# Shaping an antibody against a DUF503 protein

The target is a DUF503 domain-containing protein from a Thermotogota bacterium. The site is a mostly helical surface, edged by loops, that mixes charged and aromatic side chains.

Target sequence: MWGVSMALGYGTLQLRLFGISSLKEKRSITKSLLNDIRKRFNVSVIESGSNDSKLILEISYAIVARTRAEVDSISDSLVRFIEDFKGYQIVSERRESW

Starting antibody Fv: VH: QVQLQQSGADLVRPGASVKLSCTASGFSPLDNVSHWVKQRPEQGLEWIGRINLLTGKTKYAPKFQDKATLTADTSSNTAYLQLSSLTSEDTAVYYCGRVHEIPSWGQGTTLTVSS VL: DIVMTQSQKLMSTSVGDRVSITCKASQIVYPSLAWYQQKPGQSPKPLIYLASDRHTGVPDRFTGSGSGTDFTLTINNVQSDDLADYFCLQEFSRPLTFGAGTKLELK

This is the structural model for those sequences.
């Protein structure tokens, strides 16, 4: 009768940080990155681990979209944004979609 | 605030190579990706590529993949653009820059390729 | 490659006027659209990022708008200092691509 198609996705990125002298500085950088991601992408995003590390920033994000292809496209765009504009090294990426 | 200082104007012969530099002063842990742009009056602005100053990882526009080589020296916060097998088409002003949220552009380097 | 089209190559205006400079992308790039100002002999000066956000120090008479593929830079109350070339840049995908520019001159 109806066919409401939507897809969900989430991802986790571990980003290597360089030149961070304090956890206070890391928190400032983290807030800026999360805000920038929210401005560019229709995602929910948080810091999700490694909070006490000056070397690793772990973020996780969730996506709702009409199709799995759109979820994957948004995830790919987020990764490219970090690679091209933010200067972090992506150490690991995990993602799933349904 | 990041400030970008580019190397001075250069005059070179066809067939040679040149290495242009772009040195950042001021530190920003959020902005360690250096972009390079070519400007000619008739062709406008063209993106050459970008390099991560900390990891050395690069991406190039397809047009420049066989012309340009981007490198970096992390200890001096300097990015380099090497242009090979120079022709008159390489005569241009070359800008380095940080784009997006906190953009900063160097003053440009004029390269003239002439016999 | 995403083609950025600025159909107005040259616009003549008077001090105090309102002008709108347009930029059209060959595919959706919103919100990853920036506007730059360039004067002769100078490097590009950033005006707008994320389609509508002004960079620090940019007067509020400059506004960016648009969505999808169609974008507009509006200059209210044009000043003589605003006479320059204006171009858009998409930051959505590689390669980054620029519009060919719109020259704003005083009548």
């Amino acid at each position: 009768m109806w066919g409401v198609s939507m897809a969900l996705g989430y991802g986790t990125l571990q980003l290597r940080l360089f030149g961070i002298s304090s956890l206070k500085e890391k928190r400032s950088i983290t807030k800026s990155l999360l805000n920038d991601i929210r401005k560019r992408f229709n995602v929910s995003v948080i810091e999700s681990g490694s909070n006490d590390s000056k070397l690793i920033l772990e973020i996780s994000y969730a996506i709702v979209a009409r199709t799995r292809a759109e979820v994957d496209s948004i995830s790919d765009s987020l990764v490219r944004f970090i690679e091209d504009f933010k200067g972090y090294q992506i150490v690991s990426e995990r993602r799933e979609s349904w | 605030q990041v400030q970008l200082q580019q190397s001075g104007a250069d005059l070179v012969r066809p067939g040679a190579s040149v290495k242009l530099s772009c040195t950042a002063s001021g530190f920003s842990p959020l902005d360690n990706v250096s972009h390079w742009v070519k400007q000619r009056p008739e062709q406008g602005l063209e993106w050459i590529g970008r390099i991560n100053l900390l990891t050395g990882k690069t991406k190039y526009a397809p047009k420049f993949q066989d012309k340009a080589t981007l490198t970096a020296d992390t200890s001096s916060n300097t990015a380099y653009l090497q242009l090979s097998s120079l022709t008159s088409e390489d005569t241009a002003v070359y800008y380095c820059g940080r784009v997006h949220e906190i953009p900063s552009w160097g003053q440009g380097t004029t390269l003239t390729v002439s016999s | 490659d995403i083609v950025m089209t600025q159909s107005q190559k040259l616009m003549s205006t008077s001090v105090g006027d309102r002008v709108s400079i347009t930029c059209k992308a060959s595919q959706i790039v919103y919100p990853s659209l920036a506007w730059y100002q360039q004067k002769p002999g100078q490097s590009p000066k950033p005006l707008i990022y994320l389609a509508s956000d002004r960079h620090t120090g940019v007067p509020d008479r400059f506004t960016g708008s648009g969505s999808g593929t169609d974008f507009t830079l509006t200059i209210n109350n044009v000043q003589s200092d605003d006479l320059a070339d204006y171009f858009c840049l998409q930051e959505f995908s590689r390669p980054l691509t620029f519009g060919a520019g719109t020259k704003l001159e005083l009548k």

All structures and binding effects described here are computed, not measured. Numbering is sequential along each chain; antibody residues carry VH or VL, and all others belong to the target. Each round mutates the running best, initially the starting design.

## The charged helices

Round 1. What happens with VH R50K in CDR-H2 and VL S32Y in CDR-L1?

Result: The modelled interaction gets much weaker. Beforehand, VH R50 forms a salt bridge with target D84, and VL S32 hydrogen-bonds to target R40. The variant has no reliable pose, so the shorter lysine, the bulkier tyrosine or both could be responsible.

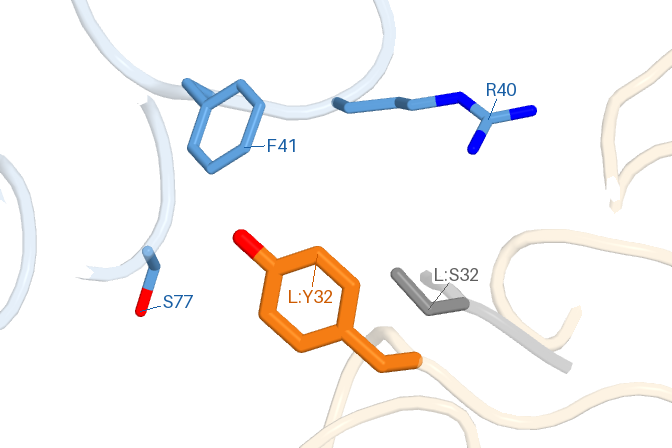
VL S32Y beside target R40, F41 and S77, with the old side chain gray, the new one orange and target residues blue. In every panel, a dashed line is a polar contact in that particular model; a bond that most other predictions lack is treated as absent in the text.

Round 2. How does VL L50W in CDR-L2 fare?

Result: It is predicted to diminish binding sharply. The leucine rests against target K39 and R40, whereas the tryptophan variant cannot be placed with confidence. A large, rigid ring may not fit there.

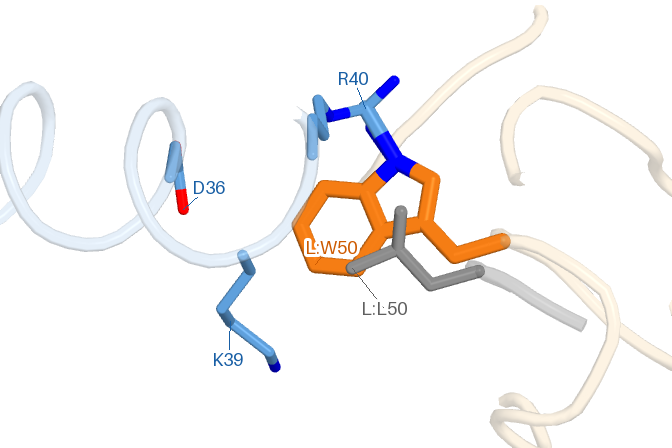
VL L50W with target D36, K39 and R40.

## CDR-H2 and its surroundings

Round 3. What does the charge reversal VH K57D do?

Result: The modelled interaction gets stronger, and the mutation is carried forward. Neither side chain touches the target consistently, so contacts do not explain the gain.

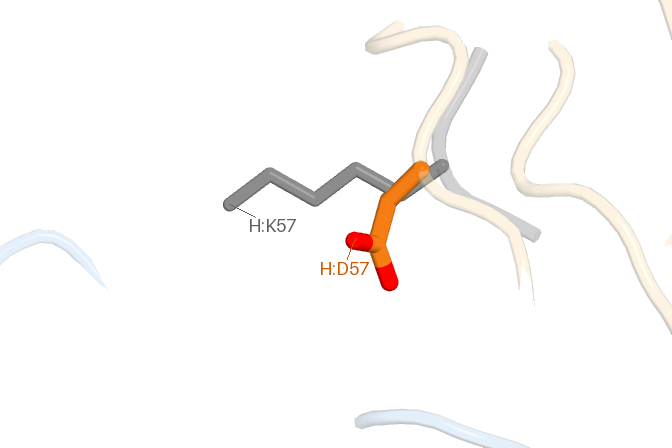
VH K57D, with no target residue near enough to draw.

Round 4. What follows from VH L54D together with VL D53I in CDR-L2?

Result: Predicted binding falls steeply. VH position 54 still lies against target F18, but a carboxylate is probably a poorer partner than leucine for that nonpolar ring. VL D53 only brushes target K39, and its replacement brushes K39 and R40. Neither mutation is tested alone.

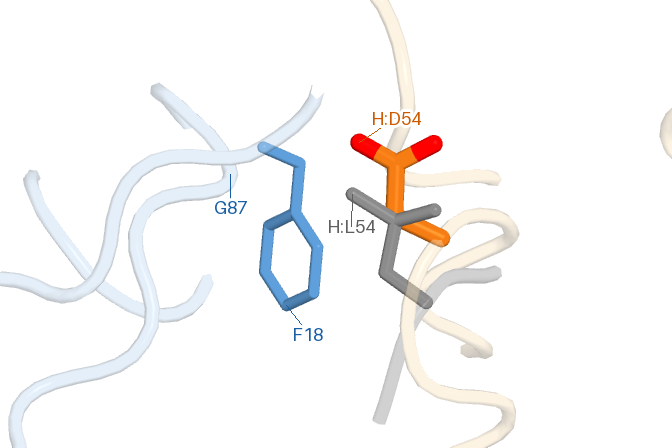
VH L54D with target F18 and G87.

Round 5. What about VH V33W in CDR-H1 with VH N52S in CDR-H2?

Result: The pair is predicted to diminish binding greatly. In the running best, VH V33 sits against target D84, while VH N52 grazes G87 and Y88. Crowding by tryptophan is plausible, but there is no dependable pose to confirm it.

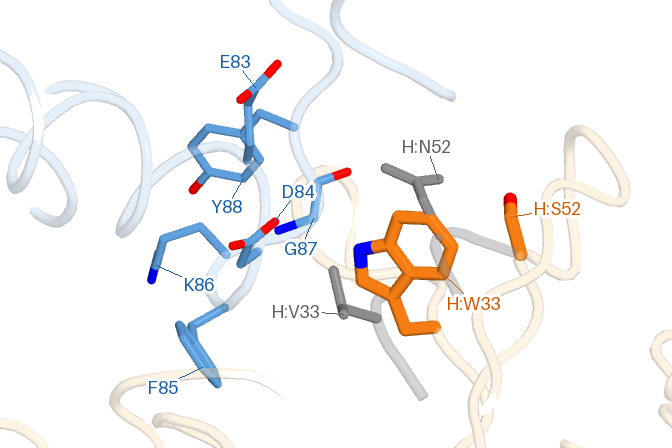
VH V33W and VH N52S with target E83, D84, F85, K86, G87 and Y88.

## The loops facing target R40

Round 6. What comes of VH N32R in CDR-H1 and VH H100P in CDR-H3?

Result: The modelled interaction is about as strong as before, so neither is kept. The arginine gives up a faint contact with target G87. The histidine lightly touches target D36, R40, F81 and F85, whereas proline settles against F85 alone. Elsewhere, VH E101 gains a salt bridge to R40 and VH N52 a hydrogen bond to the G87 backbone, while VL R94 loses packing against D84. These shifts may cancel.

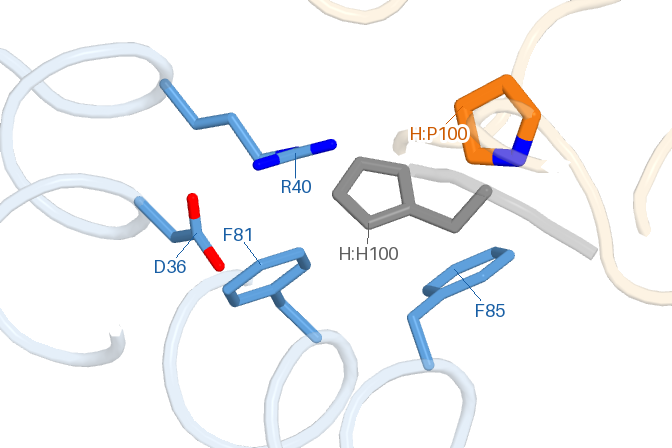
VH H100P with target D36, R40, F81 and F85.

Round 7. How does VL L50M compare?

Result: Predicted binding holds about level, and leucine stays. Methionine lies against target K39 and R40 just as leucine does, and polar contacts gained elsewhere bring no clear benefit. Together with round 2, this suggests room for a flexible nonpolar chain but not a broad ring.

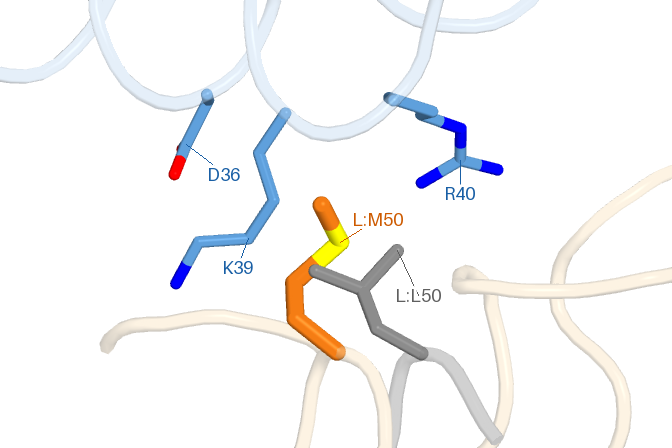
VL L50M with target D36, K39 and R40.

Round 8. What is the effect of VH T55I in CDR-H2 with VH H100E?

Result: The pair is predicted to boost binding, and both join the running best. Glutamate replaces the histidine's glancing contacts with a salt bridge to target R40 and packing against F81 and F85. VH E101 also pairs with R40, whose positive charge suits acidic neighbors. VH I55 keeps the threonine's contact with Q89 but loses F18 in this model. The salt bridges seem the likelier cause.

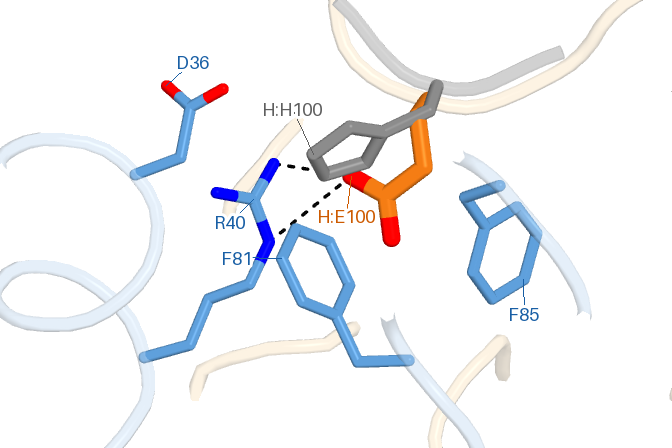
VH H100E with target D36, R40, F81 and F85.

## CDR-L3 and the heavy-chain loops

Round 9. What do VH V33I and VL R94K do together?

Result: The modelled interaction becomes far weaker. Before the change, VH V33 touches target D84 and K86, while VL R94 leans on R80 and forms salt bridges with E83 and D84. Lysine may span those acids less well than arginine's broad guanidinium group, but the variant's pose is too uncertain to tell.

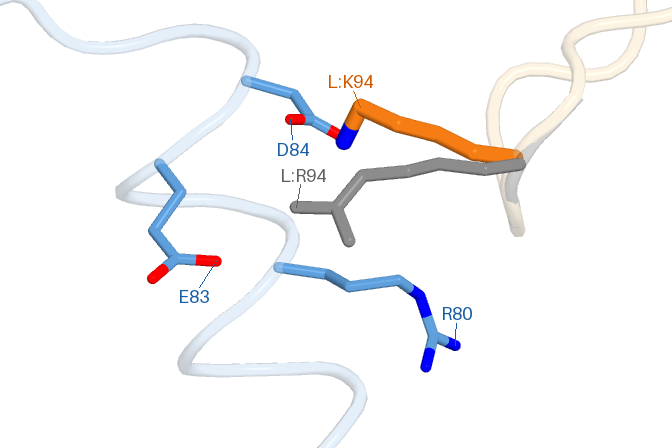
VL R94K, laid onto the earlier design's pose, with target R80, E83 and D84.

Round 10. How does the design respond to VH I102R in CDR-H3 and VL F92W in CDR-L3?

Result: The modelled interaction strengthens, and both mutations are carried forward. VL F92 touches target S77 and makes a backbone hydrogen bond to R80. Tryptophan reaches F41 as well and hydrogen-bonds to S77 through both backbone and side chain, as its larger ring and NH group allow. VH I102 has no steady contact, and the arginine lands near the like-charged target K86. This points toward tryptophan, though its contribution is not isolated.

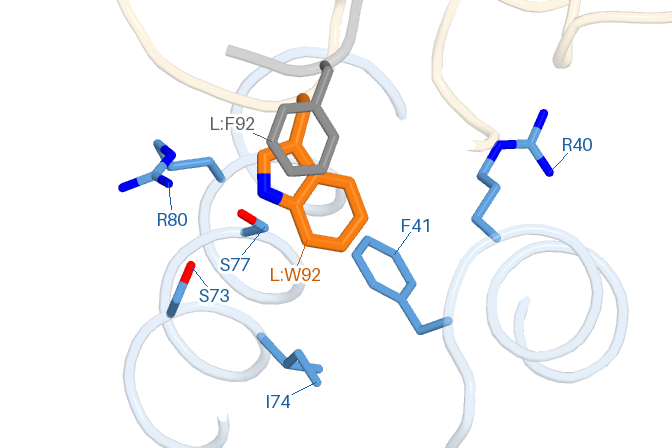
VL F92W with target R40, F41, S73, I74, S77 and R80.

Round 11. What happens when VH L30V shortens a CDR-H1 side chain?

Result: Predicted binding is essentially unchanged, and leucine is retained. It rests on target I29, whereas valine only skims K86 and Y88, so the I29 contact appears dispensable.

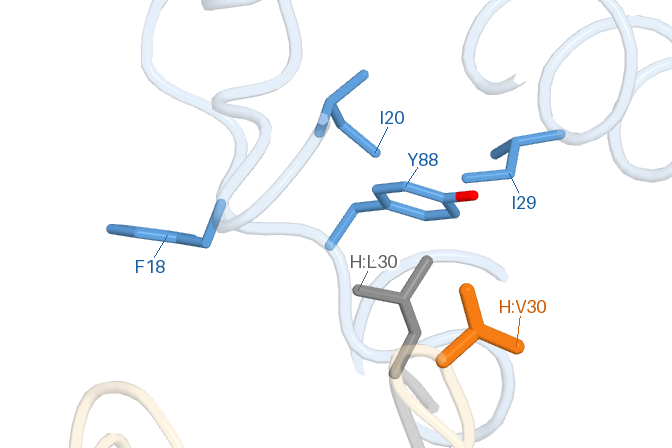
VH L30V with target F18, I20, I29 and Y88.

Round 12. Where do VH E101P and VL W92Y lead?

Result: A much weaker modelled interaction follows. Proline loses the glutamate's salt bridges with target K39 and R40. Tyrosine merely grazes S73, S77 and R80, without the tryptophan's F41 packing or S77 hydrogen bonds. Either loss could matter.

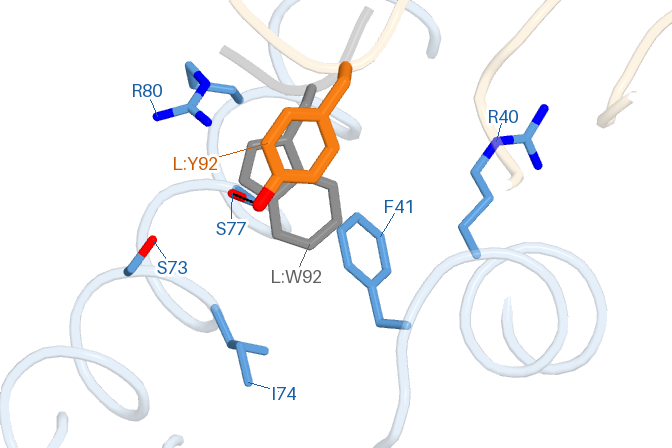
VL W92Y with target R40, F41, S73, I74, S77 and R80.

## Salt bridges and nonpolar contacts across the site

Round 13. What about the charge-preserving pair VH R50K and VH E101D?

Result: It is predicted to diminish binding severely. Lysine keeps the salt bridge to target D84, but the shorter aspartate holds only R40, losing K39. Nearby, VH V33 loses its packing against D84, VH H35 its hydrogen bond to the D84 backbone, and VH V99 its contact with F85. Shape and reach seem to matter as well as charge.

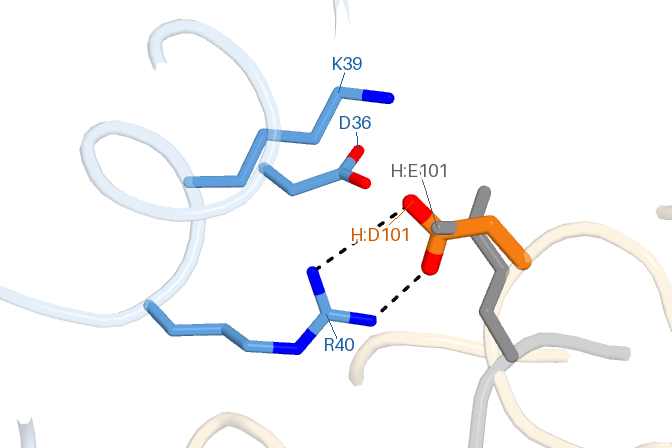
VH E101D with target D36, K39 and R40.

Round 14. What does the reversion VH I55T do?

Result: The modelled interaction stays about the same, and isoleucine remains. Both side chains lie against target F18 and Q89 here. This suggests that VH H100E supplies most of the gain in round 8.

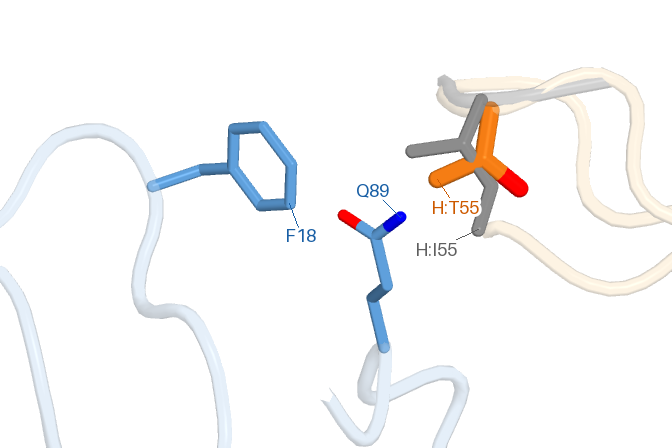
VH I55T with target F18 and Q89.

Round 15. How does VH V33I fare alongside VL L96V in CDR-L3?

Result: Predicted binding weakens, and the pair is dropped. VH I33 touches target D84 as valine does, but VL V96 loses the leucine's contact with F85. The salt bridge from VH E101 to K39 and a hydrogen bond from VL W92 to S77 also disappear. Lost packing may contribute, although VH V33I, present in round 9 too, cannot be cleared.

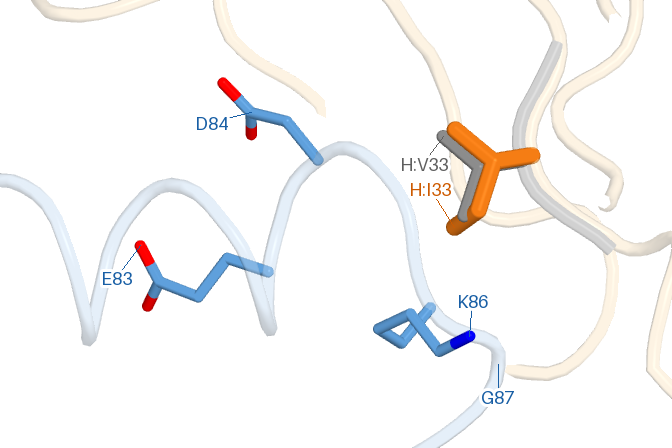
VH V33I with target E83, D84, K86 and G87.

## The whole interface

The best design comes from round 10 and carries VH T55I, K57D, H100E and I102R with VL F92W. Its modelled interaction is far stronger than at the start, and its interface is predicted with confidence.

Final design: VH: QVQLQQSGADLVRPGASVKLSCTASGFSPLDNVSHWVKQRPEQGLEWIGRINLLIGDTKYAPKFQDKATLTADTSSNTAYLQLSSLTSEDTAVYYCGRVEERPSWGQGTTLTVSS VL: DIVMTQSQKLMSTSVGDRVSITCKASQIVYPSLAWYQQKPGQSPKPLIYLASDRHTGVPDRFTGSGSGTDFTLTINNVQSDDLADYFCLQEWSRPLTFGAGTKLELK

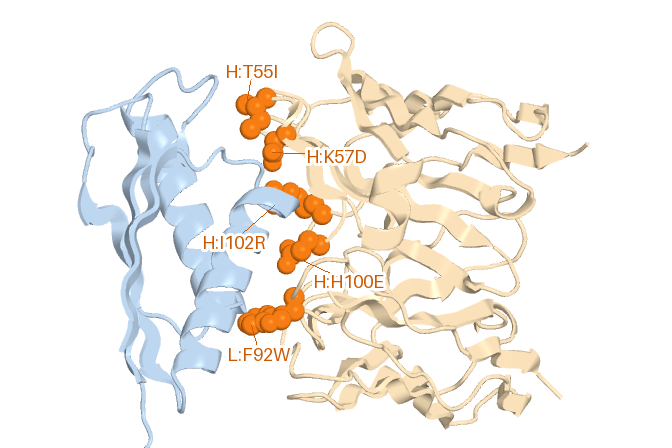
The final complex, with the target pale blue, the binder pale orange and side chains that differ from the start as orange spheres.

The predictions favor matched charges around a packed center. Glutamates at VH 100 and 101 engage target R40, with the latter also reaching K39. Arginines at VH 50 and VL 94 hold target D84, with the latter also reaching E83. VH H35, VH V99 and VL L96 help enclose target F85, tryptophan at VL 92 meets F41 and S77, and leucine at VH 54 covers F18. Aspartate is favored over lysine at VH 57 despite making no steady contact, while VH 30 and 55 tolerate the modest swaps tried.

The clearest thing to avoid is tryptophan at VL 50. With less certainty, because the mutations come in pairs, the predictions also disfavor enlarging VH 33, placing an acid at VH 54, replacing VL W92, trimming VL L96, or shortening the side chains that form salt bridges, even when their charge is preserved.